# Redesigning a minibinder for a Nocardioides SRPBCC protein

The target is an SRPBCC domain-containing protein from Nocardioides.

Target sequence: MDVTACIYSPDGALRLEPDEFLDAALLWWPDAVAVDVRRRIPRSRRVGVRIEAPGERPFQVRLSQDGTELVTDGDHVQQIWFAIWARSRVPYDAPGRLVLVTADASEAALLTPGMTPREVWAAWRGQSEEWQRFARGWLAGTLAG

Starting binder: LSIAEMVRRLINRIYKNLIEEDGDEEAVKIIAEARKKVEKVVEKEEKGEIEEEEAEEKAAPILKGILSRIDPNDGSIAFVDIVFLNLLLQMLLQ

Predicted structure:
């Protein structure tokens, strides 16, 4: 699995229990099967699903051990639906932001409630000055303490 | 806060988290090696032996070394720290 994108909340808005994650993912992707990666190394333990829908490349979605990070190896279209699903795991009116970002941080989108696929696509198409400003502030705040 | 100092702080944060959480032994080794290198770079800059630009030039390959050896897929390092390593590298390579 080569991670292509992840979702994280700098504001702590995303925190899923393993069963909560599995229930939501299996409902969203009817062709999904649960996977368990605990046997690789103890601290890399992640709960995940593998999705093998007809006519599309198989891919995975995984939750970090602490429930605050979601990752996928999906293609561009799969990432868009991954983002919409992930944003729906946070209450519509919750304070805080979700960030969809590539593993190398070359592309990112800030996710807002109720985004359509077109809106995610428009936000995703490349790094922006807004993303760069946000990311520098996020990094500086994290490292100041 | 210089970019080299930010690199030092990020590497130290990753190292501390790995040790406190009894993290993956290979990741600990990789980060410990990077930590040793960046401490020397920042020490030289603090002593005035190299300028800020040279410290940045020396910090970039340290970040590249971490990113080439850590598997972002196995969860040995938090994904947000992978993002931060890449952001710092981008800032150094402007």
């Amino acid at each position: 699995m080569d991670v292509t994108a992840c979702i994280y909340s700098p504001d702590g808005a995303l925190r899923l229990e393993p069963d909560e994650f599995l229930d939501a993912a299996l409902l969203w992707w009817p062709d999904a099967v649960a996977v368990d990666v605990r046997r690789r190394i103890p601290r890399s333990r992640r709960v995940g699903v593998r999705i093998e829908a007809p006519g599309e490349r198989p891919f995975q979605v995984r939750l970090s051990q602490d429930g605050t990070e979601l990752v996928t190896d999906g293609d561009h279209v799969q990432q868009i639906w991954f983002a919409i699903w992930a944003r729906s795991r946070v209450p519509y009116d919750a304070p805080g932001r979700l960030v969809l970002v590539t593993a190398d941080a070359s592309e990112a989108a800030l996710l807002t409630p109720g985004m359509t696929p077109r809106e995610v696509w428009a936000a995703w198409r490349g790094q922006s000055e807004e993303w760069q400003r946000f990311a520098r502030g996020w990094l500086a705040g994290t490292l100041a303490g | 806060l210089s970019i080299a100092e930010m690199v030092r702080r990020l590497i130290n944060r990753i190292y501390k988290n790995l040790i406190e959480e009894d993290g993956d032994e290979e990741a600990v080794k990789i980060i410990a090696e990077a930590r040793k290198k960046v401490e020397k770079v920042v020490e030289k800059e603090e002593k005035g032996e190299i300028e800020e630009e040279e410290a940045e030039e020396k910090a970039a390959p340290i970040l590249k070394g971490i990113l080439s050896r850590i598997d972002p897929n196995d969860g040995s390092i938090a994904f947000v720290d992978i993002v931060f390593l890449n952001l710092l590298l981008q800032m150094l390579l402007q």

Every structure here is a computer model, and every binding outcome is predicted from those models rather than measured.

1. What does V83->A do in the binder's fourth helix? It comes out behind in the prediction. Valine rests against the target's strand residue V101, which alanine only grazes, and the binder's M6 and L10 also lose the target's L143. A methyl group is probably too small for this spot.

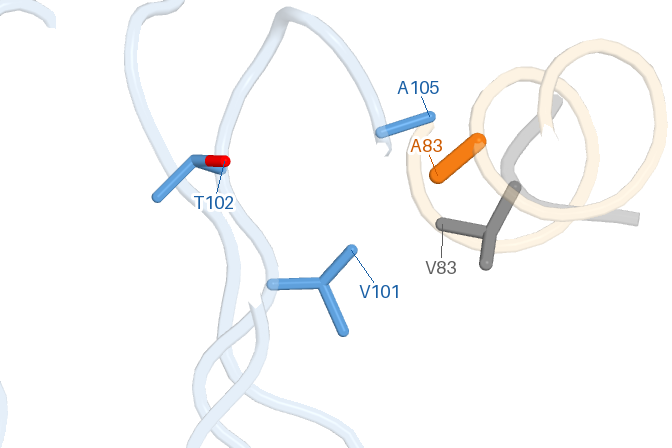
V83->A beside target V101, T102 and A105, with the old side chain gray, the new one orange and target residues blue. Each close-up shows one of several predicted models, with close polar atoms joined by dashes; the text goes by what most predictions agree on, which may be fewer bonds.

2. How does the loop replacement N73->Y fare? It is superior by the score. Asparagine reaches only the target's D2 and V3. In a shifted pose, tyrosine lies against target T4, R62, V71, T72 and D73 and hydrogen-bonds to Q60 and R62. A broad ring with a polar tip seems well suited to this partly polar surface. This design becomes the parent sequence.

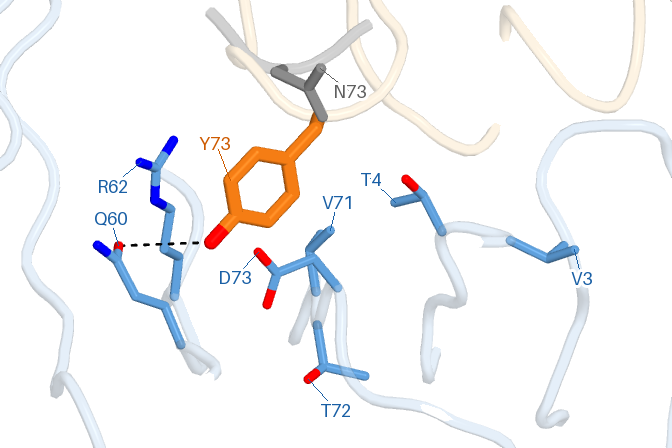
N73->Y with target T4, Q60, R62, V71, T72 and D73.

3. What about L10->I + N86->D, in the first and fourth helices? The design falls far behind in the prediction, with no reliable placement on the target. In the parent sequence, L10 touches target L143, while N86 hydrogen-bonds to the backbone of target A103 and sits against D104. Aspartate would put like charges together and lose a hydrogen-bond donor, but that is conjecture, and I10 may share the blame.

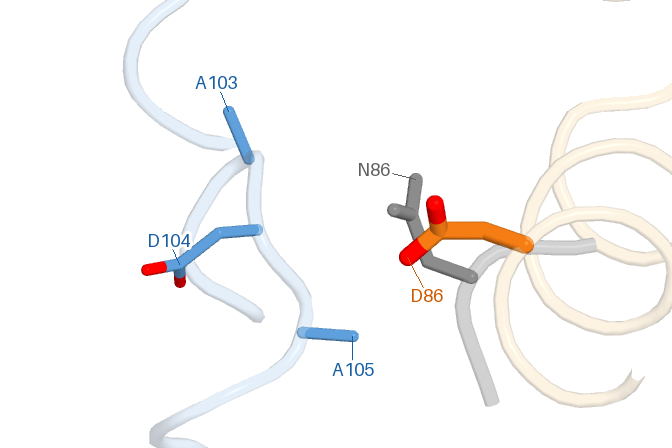
N86->D near target A103, D104 and A105.

4. Does R9->N + F84->L change the picture? This pair is inferior by the score. N9 keeps the hydrogen bond to the backbone of target L143 but lacks arginine's packing against that residue. L84 holds the target's W138 and L139 while giving up T142. Both side chains cover less of the target's helix, though their separate effects are unknown.

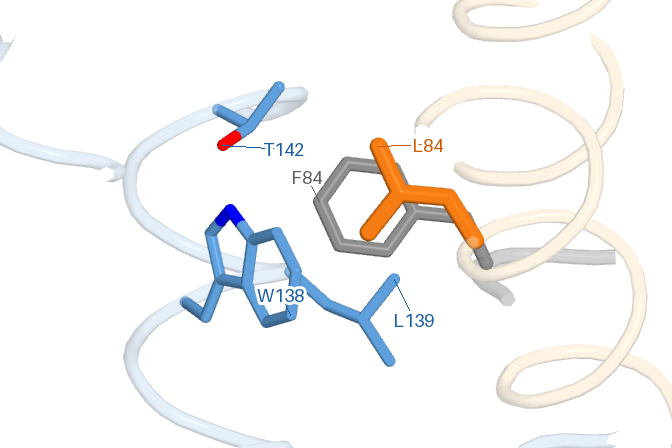
F84->L against target W138, L139 and T142.

5. What happens with E26->Q + G75->K? The prediction puts it behind the parent sequence. Position 26, in the second helix, has no lasting target contact either way, and K75 loses glycine's faint brush with target R46. The binder's Y73 also drops its hydrogen bond to target Q60. Replacing a flexible glycine may disturb the loop, but the contacts give no clear explanation.

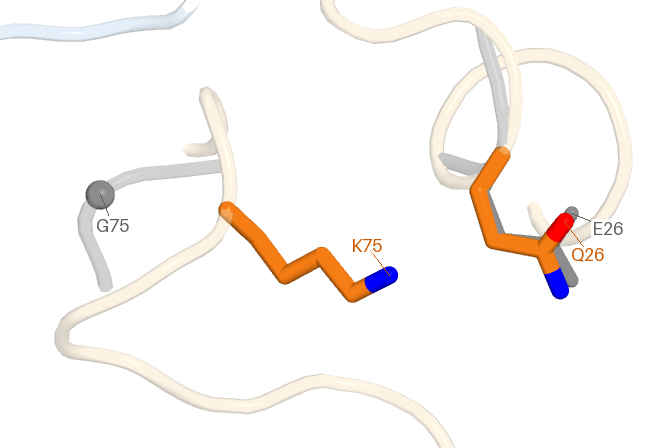
G75->K + E26->Q, with the old binder laid onto the new pose and no target residue close enough to draw.

6. How does D74->Q + F79->Y compare? By the score, it is inferior. Neutral glutamine loses the loop's salt bridge to target R39. At the start of the fourth helix, F79 nestles among target T4, A5, C6, V71, T102 and A103, whereas tyrosine touches just E69 and V71. The added hydroxyl may fit this largely nonpolar patch poorly, although the lost charge could also account for the result.

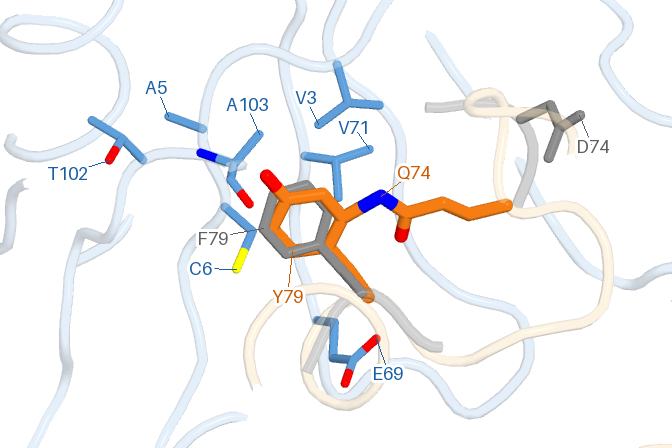
F79->Y + D74->Q with target A5, C6, E69, V71, T102 and A103.

7. And D74->Q + V80->N? This also comes out behind in the prediction. The salt bridge to target R39 is again gone. V80 touches the target's Y8 and W138 and makes a backbone hydrogen bond to E69, but asparagine retains only Y8. A polar amide is probably a poor partner for those aromatic rings, though neither replacement is isolated.

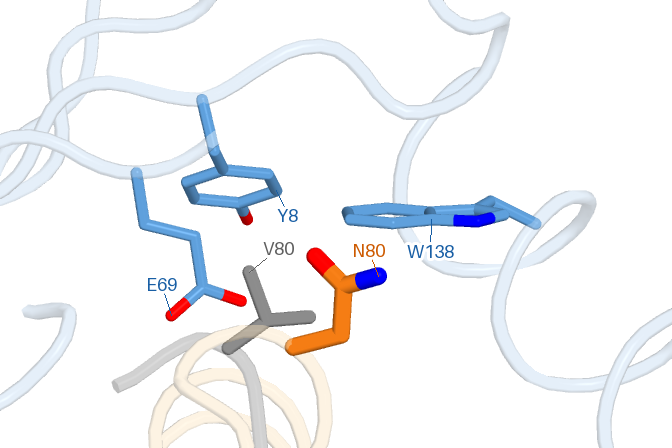
V80->N beside target Y8, E69 and W138.

8. Where does L1->P + F79->V land? It comes out ahead in the prediction. Neither residue at position 1 holds the target steadily. V79 keeps target C6, V71 and A103, along with the backbone hydrogen bond to E69. Elsewhere, the binder's D22 and D74 form salt bridges with target R43 and R40, respectively, and its I82 reaches target A103. A compact side chain at 79 may let the binder settle better, but proline could contribute. Both replacements join the parent sequence.

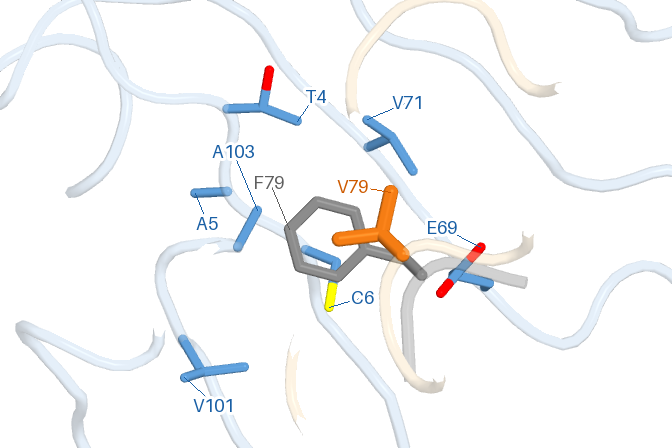
F79->V with target C6, E69, V71 and A103.

9. Does E21->D, in the first helix, matter? The prediction is essentially level. Glutamate has no persistent target contact here, and aspartate only skims target Q65. Shortening an unengaged side chain while keeping its charge seems to make little difference, and the parent sequence stays.

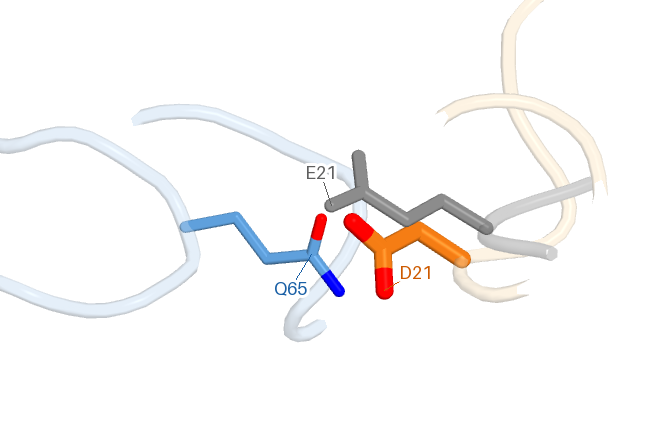
E21->D near target Q65.

10. What comes of D24->N + N86->I? The design is far inferior by the score. N24 loses the loop's salt bridge to target R40. I86 touches target D104 and A105, but its hydrocarbon side chain cannot reproduce the hydrogen bond to the A103 backbone. The pose shifts, and the binder's D22 parts from target R43. Either missing polar anchor could be responsible.

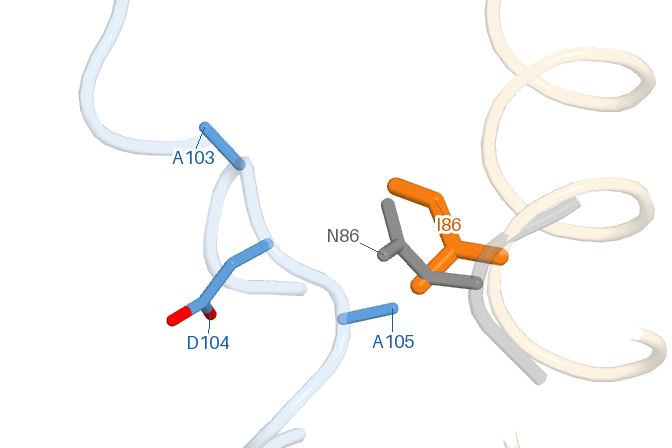
N86->I beside target A103, D104 and A105.

11. How does S76->E + F84->L do? It moves ahead in the prediction. The longer E76 lies against the target's loop residue I41, which serine hardly reaches. L84 again keeps target W138 and L139 without T142. The binder's D74 switches its salt bridge from target R40 to R62, and its P1 meets target A144. Since F84->L also appears in a losing design, leucine may simply be tolerated. Both replacements enter the parent sequence.

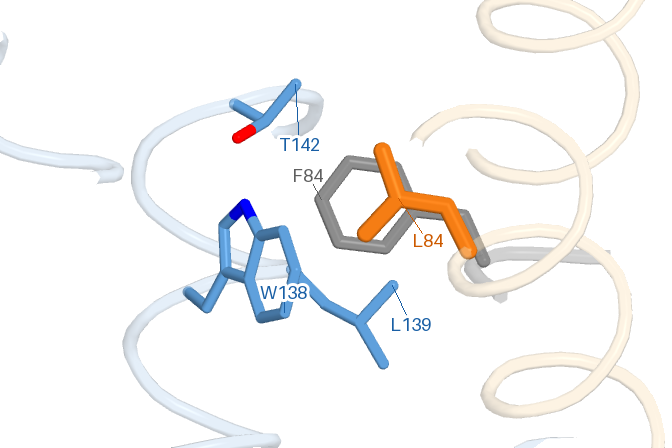
F84->L with target W138, L139 and T142.

12. What is the effect of N17->Q + Y73->N? The result is inferior by the score. Q17, in the first helix, gains contact with target R43. However, N73 retreats to the target's D2 and V3, abandoning the surface around R62, and the binder's D74 loses its salt bridge there. This fits the earlier benefit of tyrosine alone.

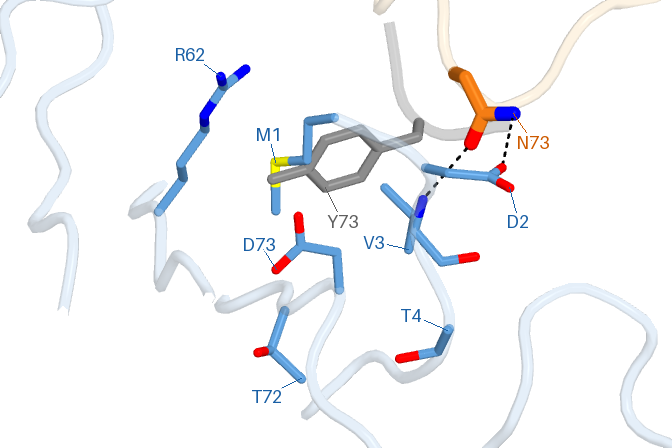
Y73->N with target D2, V3, T4, R62, T72 and D73.

13. What if the loop takes Y73->N + E76->S? It ends up behind in the prediction. Asparagine again moves to the start of the target chain, the binder's D74 lets go of target R62, and serine scarcely reaches target I41. Losing tyrosine could be enough to explain this, so the value of E76 remains uncertain.

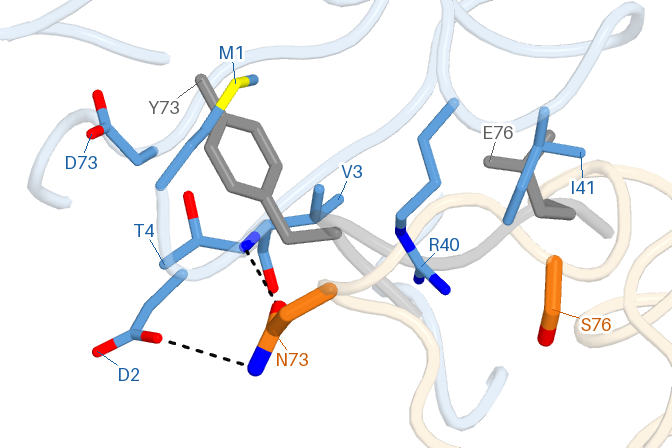
Y73->N + E76->S with target M1, D2, V3, T4, I41 and D73.

14. How does D22->F, in the loop after the first helix, turn out? It is far inferior by the score. Aspartate's salt bridge to target R43 gives way to a glancing contact with I41. The binder's Y73 also loses its hydrogen bonds to target R62. This lone replacement suggests that the charge pair helps seat the wider interface, and that nonpolar bulk is no substitute.

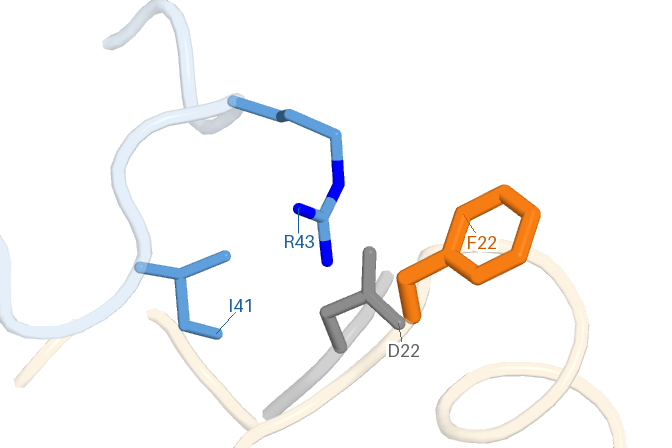
D22->F near target I41 and R43.

15. What about D22->A + E76->A? The prediction places it far behind. A22 cannot pair with target R43, and A76 leaves target I41, just brushing R40. The binder's Y73 slips off target T4 and T72. Both replacements remove acids facing an arginine-rich loop, and the loss at 22 alone might explain much of the drop.

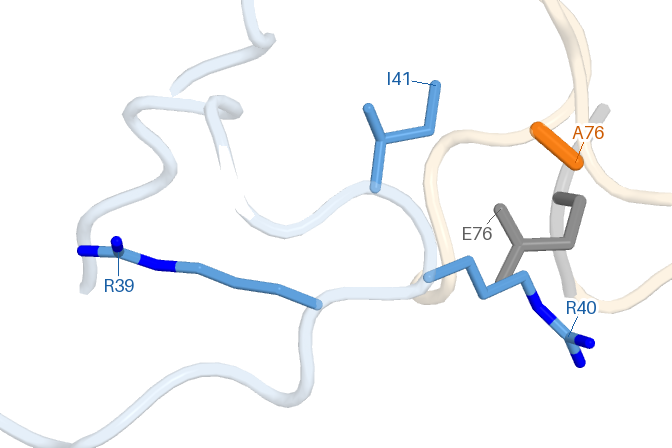
E76->A near target R39, R40 and I41.

16. What follows from E21->D + D22->E? It is about even by the score. E22 gives up the salt bridge to target R43, but D21, replacing a loosely engaged glutamate, takes it over and also rests against target I41. The target seems to need an acid near R43, and a neighboring position can supply it. The parent sequence is unchanged.

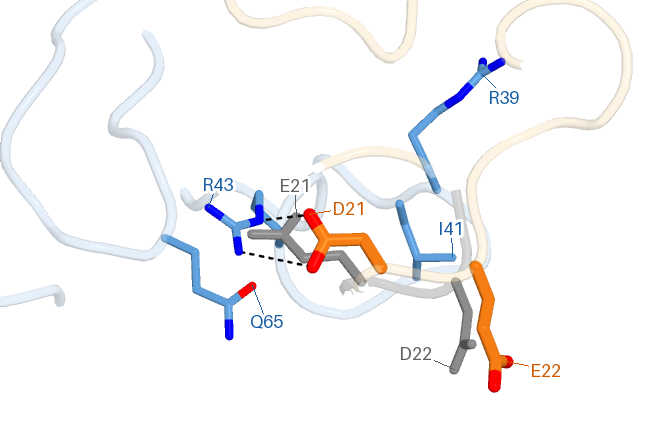
E21->D + D22->E with target R39, I41, R43 and Q65.

17. How does E21->Q + V80->I compare? It comes out far behind in the prediction. Q21 loses only faint contacts, and I80 keeps valine's target partners Y8, E69 and W138. Yet the pose shifts, and the binder's Y73 loses target T4 and its backbone hydrogen bond to R62. Extra bulk or reduced negative charge could be the cause, but the local contacts do not explain so large a drop.

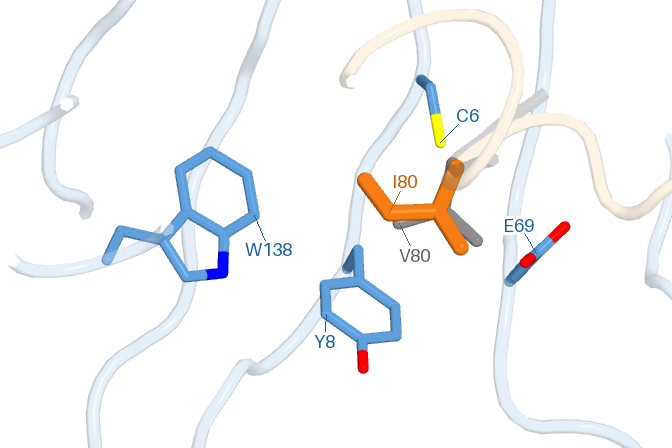
V80->I among target C6, Y8, E69 and W138.

18. What does D24->S + P72->G bring? By the score, it is far inferior. Serine cannot keep the salt bridge to target R40, and glycine loses proline's light touch on target T4 and A103. Next door, the binder's Y73 loses its hydrogen bonds to target R62. A looser loop, the missing charge or both may be at fault.

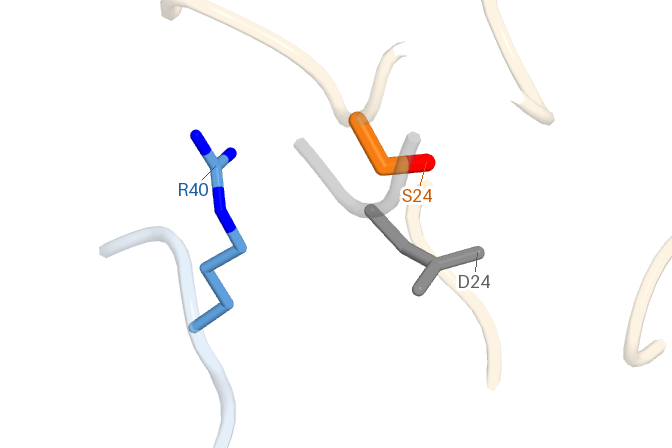
D24->S beside target R40.

The best design overall is design 11, which carries L1->P + N73->Y + S76->E + F79->V + F84->L. It comes out far ahead of the starting binder in the prediction, with a confidently modeled interface.

Final binder: PSIAEMVRRLINRIYKNLIEEDGDEEAVKIIAEARKKVEKVVEKEEKGEIEEEEAEEKAAPILKGILSRIDPYDGEIAVVDIVLLNLLLQMLLQ

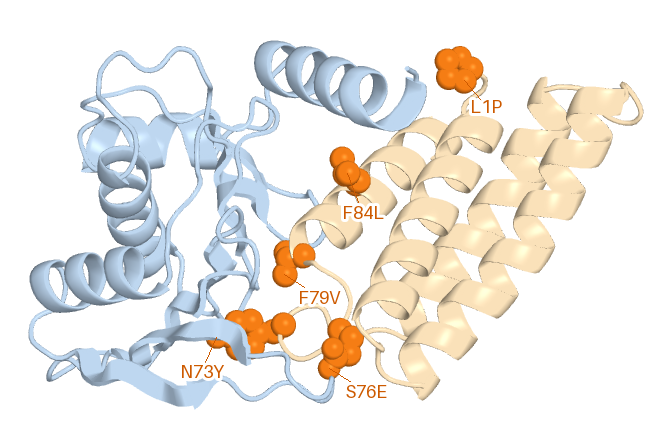
The whole final complex, with the target pale blue, the binder pale orange and side chains that differ from the start as orange spheres.

For this target, the predictions favor a nonpolar face on the binder's fourth helix. V79, V80 and V83 fit against the target's strands, while L84, L87, L88 and M91 meet the target helix around W138 and L139. The binder's M6, R9 and L10 cover target L143. Alanine at 83 is disfavored, as are designs with tyrosine at 79 or with asparagine or isoleucine at 80, although those three replacements appear only in pairs.

Around that core, the predictions favor tyrosine at binder position 73, spread over the target surface near R62, and a neutral hydrogen-bond donor such as N86 for the target's A103 backbone. They also favor acids facing the target's arginines: binder D22, or possibly D21, for R43, with more tentative support for D24 at R40 and D74 at R62. Removing those charges without a substitute, or putting glycine in place of the binder's P72, appears only in designs predicted to bind less well.